# Mutating a helical minibinder against a SLATT domain-containing protein

The target is a SLATT domain-containing protein from an Acidimicrobiia bacterium.

Target sequence: MRYAFLLNSVRKVLGDEATIHDAVYMWTRHKWVWPFGSAVFAGALLFAPVFGIDDWPTRTVIGAALAAVAIMAATEYRVLAQVDSGLTLLDASKIRQVATGLKEQLPRDVELSPAGGSMLASDWQVGQVRYTVPRSSENAMTRIVASRSR

Starting binder, 73 residues: DDYDDEDEDEEELLEDLEDHIRNAENKGNTPVATSASFVLRLAKKLGLSPAQRIFFAETVFEFFYEFQAALDD

Modelled complex:
């Protein structure tokens, strides 16, 4: 994902007069996503023999792929933008990976802290919501944290 | 300038992901390794970007991790 395209998308949403200092692409998942993925997995395992697929390794692979698609479809995407007035949270498009609309203005003192990580991304607490930040946006998040002032 | 800025870093991430898949297979987690490899190949054939391919395979790992954690309770 290219940082310049992300910044341009944020500028489109916020207007040409907004001064955009940084932007972070990130996502979050509701807790119901995991039971939903499990149900898709179980359904795929159950119905595979109808298609002549009896082999447990093959059923498992197909089920896992379908579960992953379902989990990805249920994931919510956001952009965190640093502007002169503070931090703004925007909705984002999964397909284009750009900002699509304004969601809310965050308090100037909103919590931004590391909350763990996975193999290719890090988790961050933003207020009361935990987001996953991909490696391509980690530098932008670090810059925002480093540059914060009251 | 659609050229190349995401490919260099994401190819390194793809190599790391392939090593993780190999490690999972060496530990006996064959369903996990096979599933992750399958979705990486499928995503490449569908023309997804390297970032989207990584996300797909990582989601497979996270699904199995959550499923295994639920069974351990």
């Amino acid at each position: 994902m290219r940082y310049a395209f992300l910044l341009n998308s944020v500028r489109k949403v916020l207007g040409d007069e907004a001064t955009i200092h940084d932007a972070v692409y990130m996502w979050t998942r509701h807790k119901w996503v995991w039971p939903f993925g499990s149900a898709v997995f179980a359904g795929a395992l159950l119905f595979a023999p109808v298609f002549g697929i009896d082999d447990w390794p093959t059923r498992t692979v197909i089920g896992a792929a379908l579960a992953a698609v379902a989990i990805m479809a249920a994931t919510e995407y956001r952009v965190l933008a640093q502007v002169d007035s503070g931090l703004t949270l925007l909705d984002a498009s999964k397909i284009r990976q750009v900002a699509t609309g304004l969601k809310e203005q965050l308090p100037r003192d909103v919590e931004l802290s590391p909350a763990g990580g996975s193999m290719l991304a890090s988790d961050w607490q933003v207020g009361q919501v935990r987001y996953t930040v991909p490696r391509s946006s980690e530098n932008a998040m670090t810059r925002i944290v480093a540059s914060r002032s009251r | 300038d659609d050229y190349d800025d995401e490919d260099e870093d994401e190819e390194e991430l793809l190599e790391d992901l392939e090593d993780h898949i190999r490690n999972a297979e060496n530990k006996g987690n064959t369903p996990v390794a096979t599933s992750a490899s399958f979705v990486l190949r499928l995503a490449k054939k569908l023309g997804l970007s390297p970032a989207q391919r990584i996300f797909f395979a990582e989601t497979v790992f996270e699904f199995f991790y959550e499923f295994q954690a639920a069974l351990d309770d």

The site centres on a largely nonpolar helical surface, including target V61, A64, A65, A68, I71 and M72, with aromatic residues and arginines nearby. The binder meets it mainly through helices 2 and 3. All structures and binding effects here are inferred by computation, not observed in experiments.

Each trial mutates the baseline, the best binder so far, and its mutations carry forward only if predicted binding improves.

## Trial 1: P31L/F55H

Binder P31, in helix 2, grazes target T60, while F55, in helix 3, lies against target W27, M72 and Y77. Our model suggests that P31L/F55H enhances recognition of the target, and it becomes the baseline.

L31 rests on target P57 and T60. H55 keeps the old ring's partners and adds a hydrogen bond to target Y77. The extra nonpolar contact, the new bond or both could explain the gain.

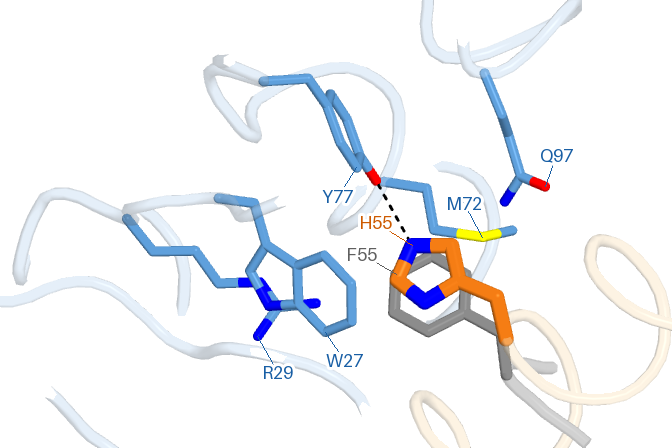
F55H beside target W27, M72 and Y77, with the old side chain gray, the new one orange and target residues blue. Dashes in these pictures mark polar contacts in a single prediction; the discussion ignores those that don't recur across predictions.

## Trial 2: L13S/F63Y

Binder L13, in helix 1, contacts target R135 and S136; F63, in helix 3, sits among target S38, F41, A67 and I71. Predicted binding deteriorates sharply versus the baseline.

S13 loses contact, whereas Y63 adds target W34 and G37 and a hydrogen bond to S38. These additions may not repay losing leucine or burying a hydroxyl.

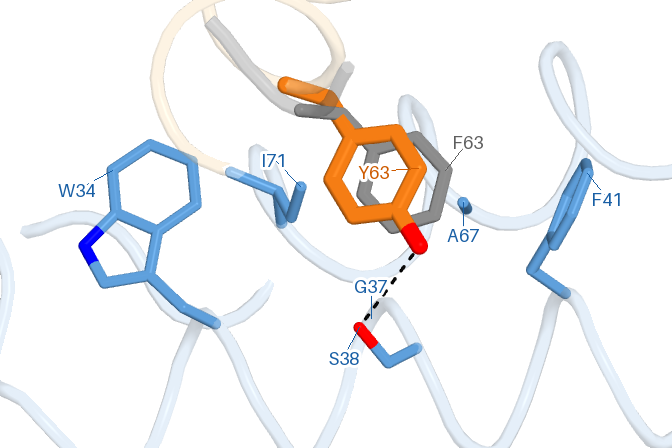
F63Y among target S38, F41, A67 and I71.

## Trial 3: D7S/V39Y

Binder D7, in helix 1, brushes target Y3, and V39, in helix 2, meets target A65. In silico, affinity falls far below the baseline.

The variant cannot be placed reliably on the target. Tyrosine may be too bulky for valine's space, although D7S could contribute.

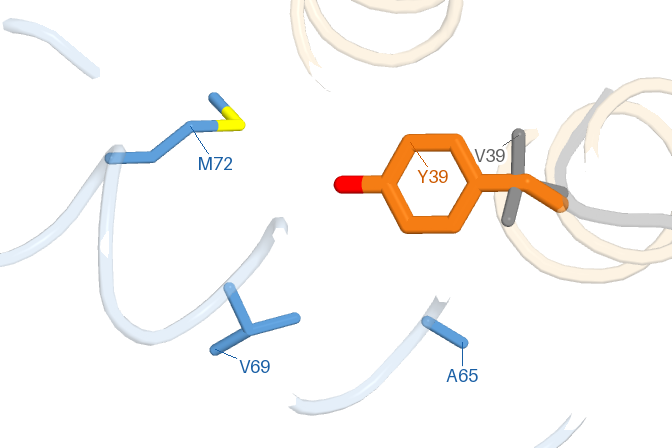
V39Y near target A65, V69 and M72.

## Trial 4: L13I/H20Q

In binder helix 1, L13 touches target R135 and S136, and H20 touches target L120. Our model suggests that L13I/H20Q leaves recognition essentially unchanged.

I13 keeps both partners, so another aliphatic residue seems acceptable. Q20 only skims target M119 and L120, while binder D7 gains hydrogen bonds to the backbone of target M1 and R2.

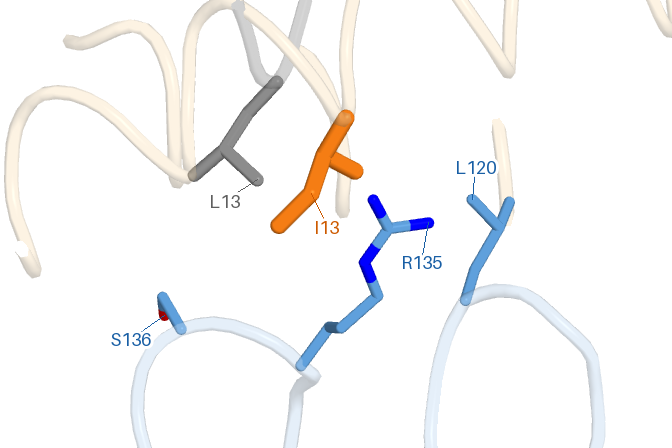
L13I beside target L120, R135 and S136.

## Trial 5: D7E/F61N

Binder D7 lightly touches target Y3, as F61, in helix 3, does target L120. Modelled binding deteriorates greatly versus the baseline.

Neither replacement holds a contact. Such small interface changes do not explain the loss; perhaps F61 supports the binder's own fold.

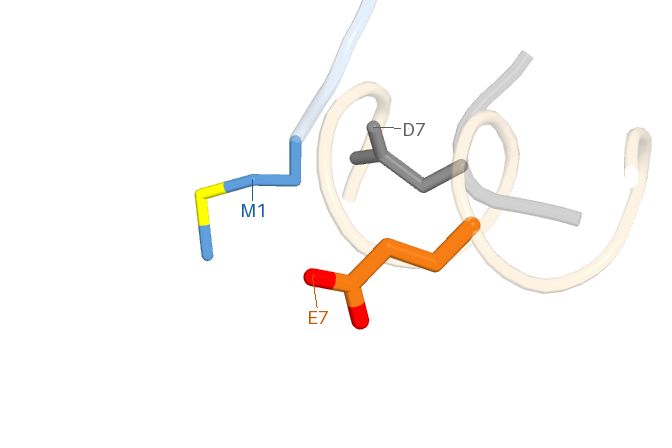
D7E near target M1, with the old binder laid onto the new pose.

## Trial 6: E6Q/E66D

Binder E6, in helix 1, contacts target Y3 and forms a salt bridge with target R143; E66, in helix 3, lies against target W34. In silico, affinity declines steeply relative to the baseline.

Q6 stays on target Y3 and hydrogen-bonds to its backbone but loses the salt bridge. D66 still reaches target W34. Either the missing charge at 6 or the shorter side chain at 66 may be costly.

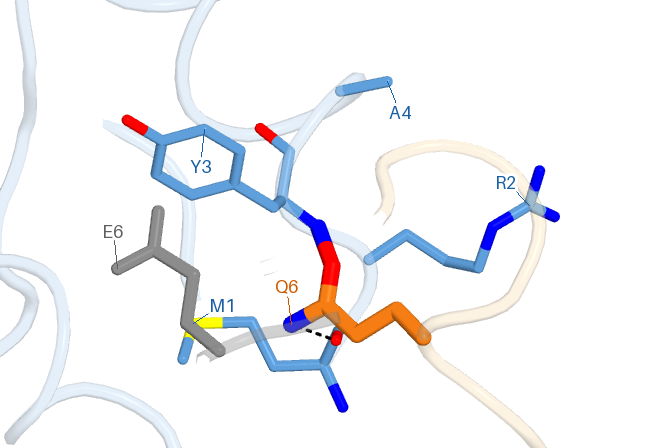
E6Q near target M1, R2, Y3 and A4, with the old binder laid onto the new pose.

## Trial 7: D5N/S35D

Binder D5, in helix 1, has no lasting partner; S35, in helix 2, meets target V61. Our model suggests that D5N/S35D strongly hinders recognition.

D35 touches target V61 and A64. Helix 3 gains contacts, but binder L31, T34 and F38 lose target P57, V61 and A65, respectively. A charge against this nonpolar patch probably unsettles helix 2.

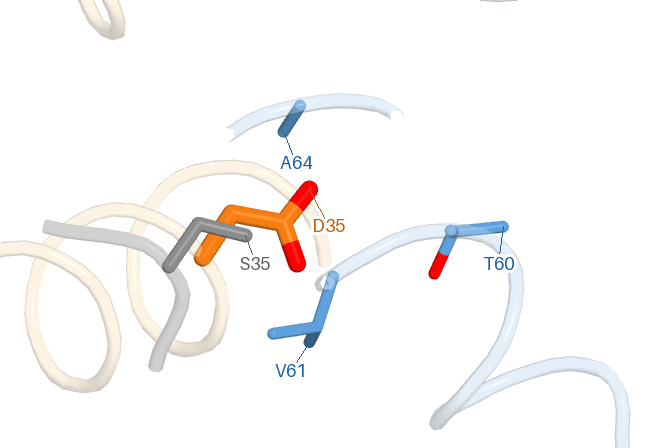
S35D beside target T60, V61 and A64.

## Trial 8: F56G/E62A

In binder helix 3, F56 covers target A68, V69 and M72, while E62 touches target W34 and forms a salt bridge with target R29. Computed binding deteriorates versus the baseline.

G56 hardly reaches the surface, and A62 keeps only target W34. Binder E58 and T59 take up target R29, apparently without offsetting the loss of the ring, the original bridge or both.

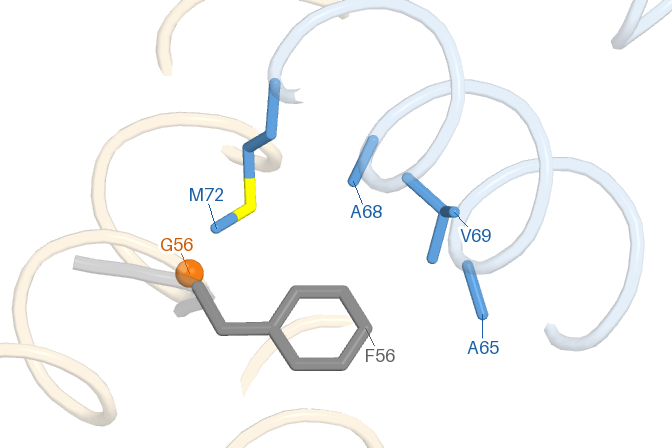
F56G opposite target A65, A68, V69 and M72.

## Trial 9: Q52M/F63Y

Binder Q52, in helix 3, hydrogen-bonds to the backbone of target I95; F63 occupies the pocket by target F41 and I71. In silico, affinity declines relative to the baseline.

M52 trades that bond for contact with target M72, and binder E62 leaves target W34. Y63 again hydrogen-bonds to target S38. Both F63Y variants fare worse, which casts suspicion on the hydroxyl without isolating it.

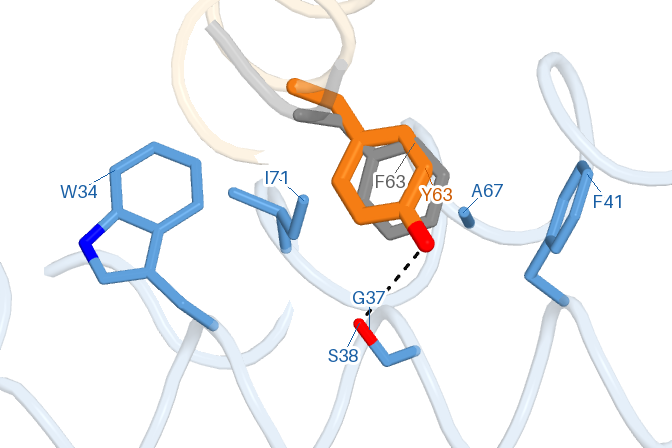
F63Y with target W34, G37, S38 and F41.

## Trial 10: D9L/T34A

Binder D9, in helix 1, makes no persistent contact; T34, in helix 2, rests on target V61. Our model suggests that D9L/T34A enhances recognition, so both mutations join P31L/F55H in the baseline.

L9 reaches target S136, A34 only grazes target V61, and binder Y3 gains target A4. Added packing may help, as may the greater helix propensity of leucine and alanine; neither mutation can be credited alone.

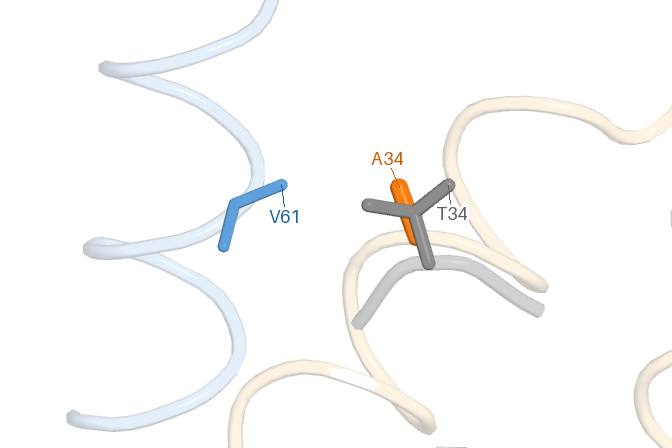
T34A beside target V61.

## Trial 11: E12T/F63I

Binder E12, in helix 1, has no regular partner, while F63 contacts target S38, F41, A67 and I71. Predicted binding deteriorates severely versus the new baseline.

T12 remains unengaged. I63 touches target A67, A68 and I71 but misses S38 and F41, suggesting that the pocket needs a ring's reach. Binder D16 also loses its salt bridge to target R135.

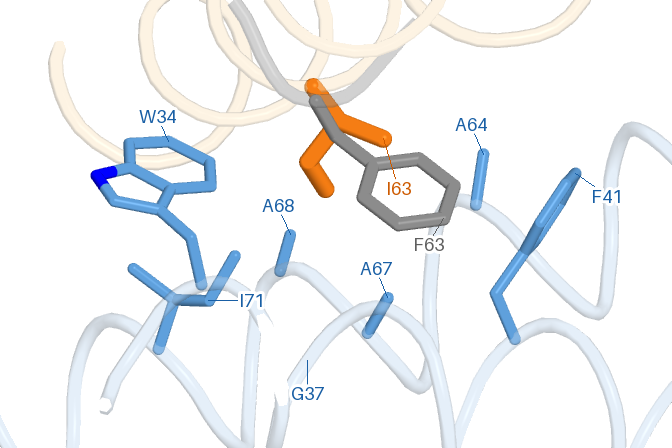
F63I among target F41, A67, A68 and I71.

## Trial 12: D5E/D7E

Binder D5 lacks a stable contact, and D7 now forms a salt bridge with target R2. In silico, the variant's affinity is on par with the baseline.

Neither glutamate engages the target, while binder E10 gains a hydrogen bond to the backbone of target M1. Tolerance of D7E here points toward F61N as the problem in trial 5.

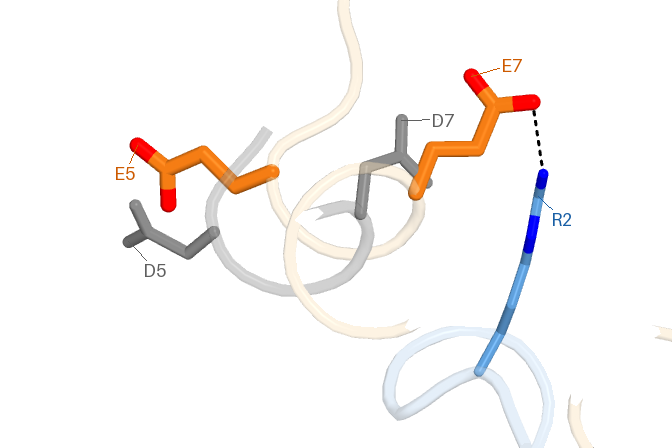
D5E and D7E near target R2.

## Trial 13: E10D/Q68F

Binder E10, in helix 1, skims target M1 and R2; Q68, in helix 3, has no steady partner. Our model suggests that E10D/Q68F has little effect on recognition.

Neither new residue holds onto the target, so both positions appear peripheral.

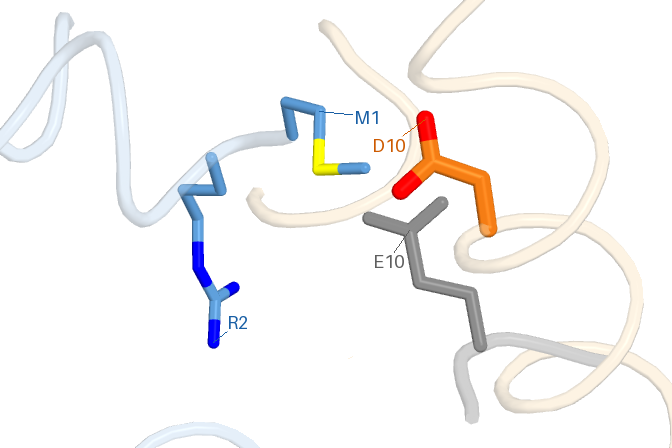
E10D near target M1 and R2.

## Trial 14: A51L/H55N

In binder helix 3, A51 brushes target M1 and Q97, and H55 contacts target W27, M72 and Y77. Modelled binding deteriorates versus the baseline.

L51 reaches target P134. N55 keeps target W27 and the hydrogen bond to Y77 but no longer packs against M72 or Y77, suggesting that the bond cannot replace a ring. The bridge from binder D16 to target R135 also disappears.

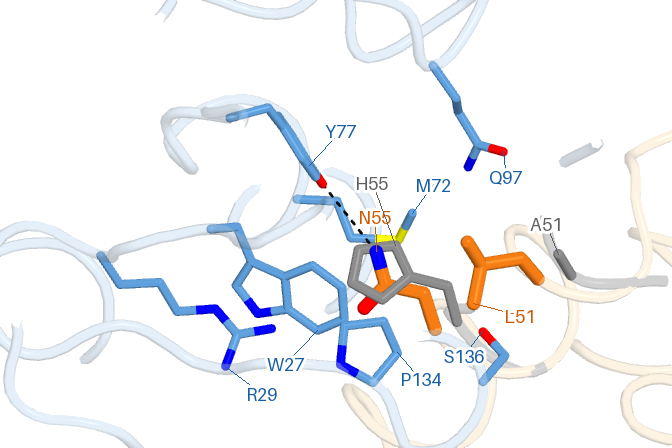
A51L and H55N with target W27, M72, Y77 and P134.

## Trial 15: E12Q/E66D

Binder E12 is unengaged, and E66 leans on target W34. In silico, affinity declines relative to the baseline.

Q12 finds no partner and D66 keeps target W34, so the contacts offer no explanation. Together with trial 6, the result hints that glutamate's length matters at 66.

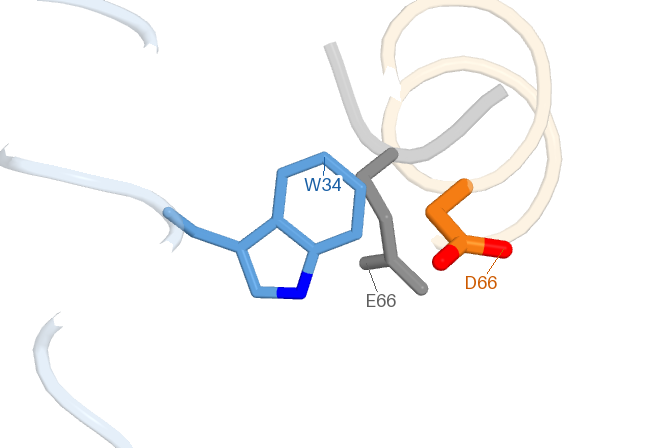
E66D beside target W34.

## Trial 16: V39I/F63T

Binder V39 touches target A65, and F63 fills the pocket by target F41. Our model suggests that V39I/F63T greatly hinders recognition.

No dependable bound arrangement emerges. Small, polar threonine probably underfills the pocket, and extra bulk at 39 may add strain.

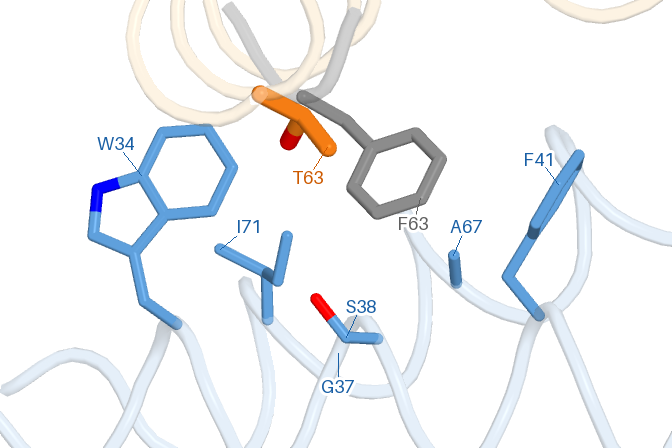
F63T among target S38, F41, A67 and I71.

## Trial 17: E6R/H20I

Binder E6 contacts target R2 and Y3, hydrogen-bonding to the latter's backbone; H20 touches target M119. Predicted binding holds steady versus the baseline.

R6 keeps target Y3 and bonds to the backbone of target S136, though it nears the like charge of target R143. I20 covers target M119 and L120. Gains and losses may cancel, but an acid at 6 appears dispensable.

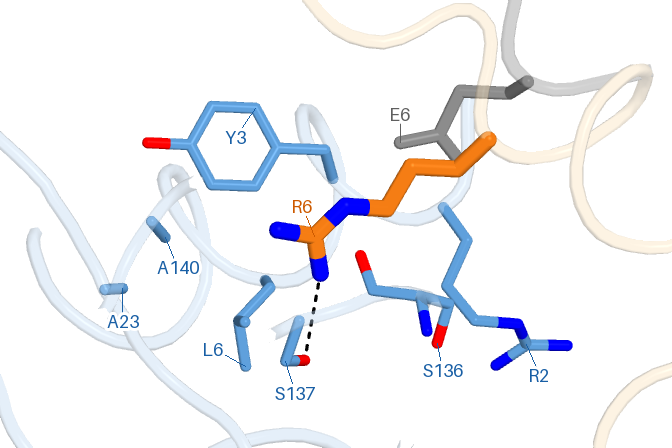
E6R near target R2, Y3 and S136.

## Trial 18: Q52M/T59Y

Binder Q52 bonds to the backbone of target I95, and T59, in helix 3, nestles against target A68, I71 and M72. In silico, affinity drops far below the baseline.

The binder's placement becomes uncertain. Q52M accompanies a milder loss in trial 9, so crowding by Y59 is a plausible cause.

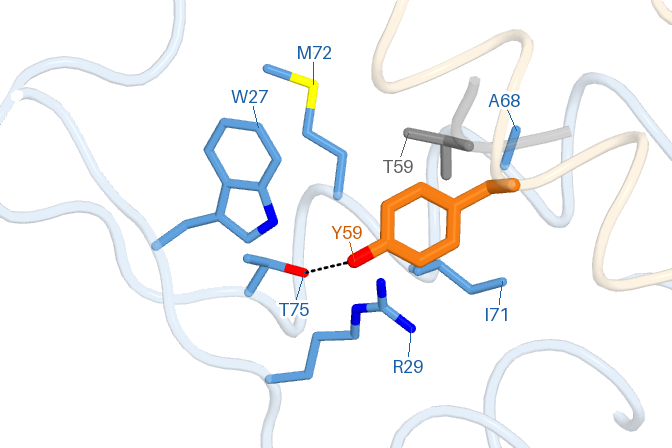
T59Y opposite target A68, I71 and M72.

## Trial 19: E12W/H55W

Binder E12 has no consistent contact, while H55 sits among target W27, M72 and Y77. Our model suggests that E12W/H55W severely hinders recognition.

The complex is too uncertain to assign contacts. Tryptophan may overfill a space that accepts histidine or phenylalanine, although an effect of W12 cannot be excluded.

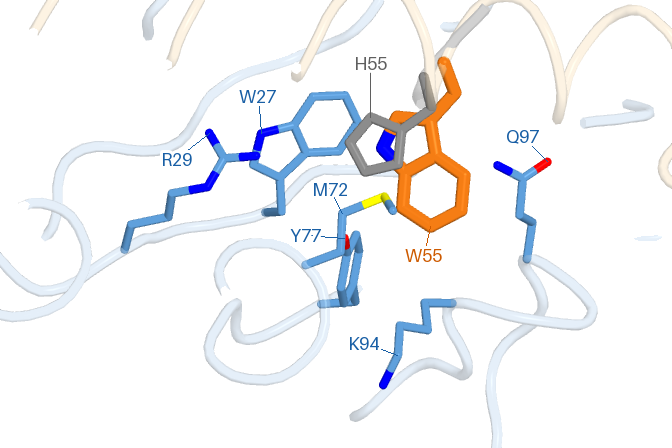
H55W near target W27, M72 and Y77, with the variant laid onto the earlier design's pose.

## The resulting design: D9L/P31L/T34A/F55H

The best design overall combines the mutations of trials 1 and 10. It is predicted to bind better than the starting binder, and its interface is modelled with confidence.

Final sequence: DDYDDEDELEEELLEDLEDHIRNAENKGNTLVAASASFVLRLAKKLGLSPAQRIHFAETVFEFFYEFQAALDD

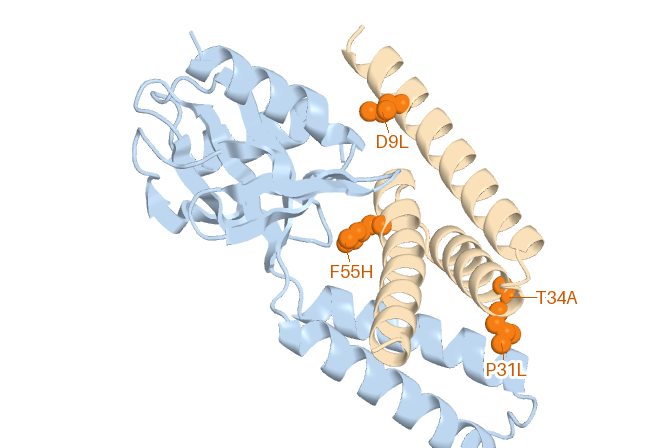
The final complex, with the target pale blue, the binder pale orange and side chains that differ from the start as orange spheres.

## What this target wants from a binder

Because mutations come in pairs, preferences at single positions remain inferences. The predictions favor an interface carried by binder helix 3, with phenylalanine at 63 beside target F41 and I71, phenylalanine at 56 over target A68, V69 and M72, and compact threonine at 59. Histidine at 55 offers both ring packing and a hydrogen bond to target Y77. Around this core, they favor keeping binder Q52 for the backbone of target I95, E62 for target R29, E66 for target W34, and probably F61.

On binder helix 2, the predictions favor uncharged side chains: leucine at 31 and small residues at 34, 35 and 39. Helix 1 tolerates more variation, with aliphatic residues favored at 9 and 13, near target R135 and S136.

The changes to avoid, by these predictions, are a negative charge at binder position 35, large aromatics at 39 or 59, tryptophan or asparagine at 55, loss of the ring at 56, shortening of E66, and replacement of F63, even by tyrosine.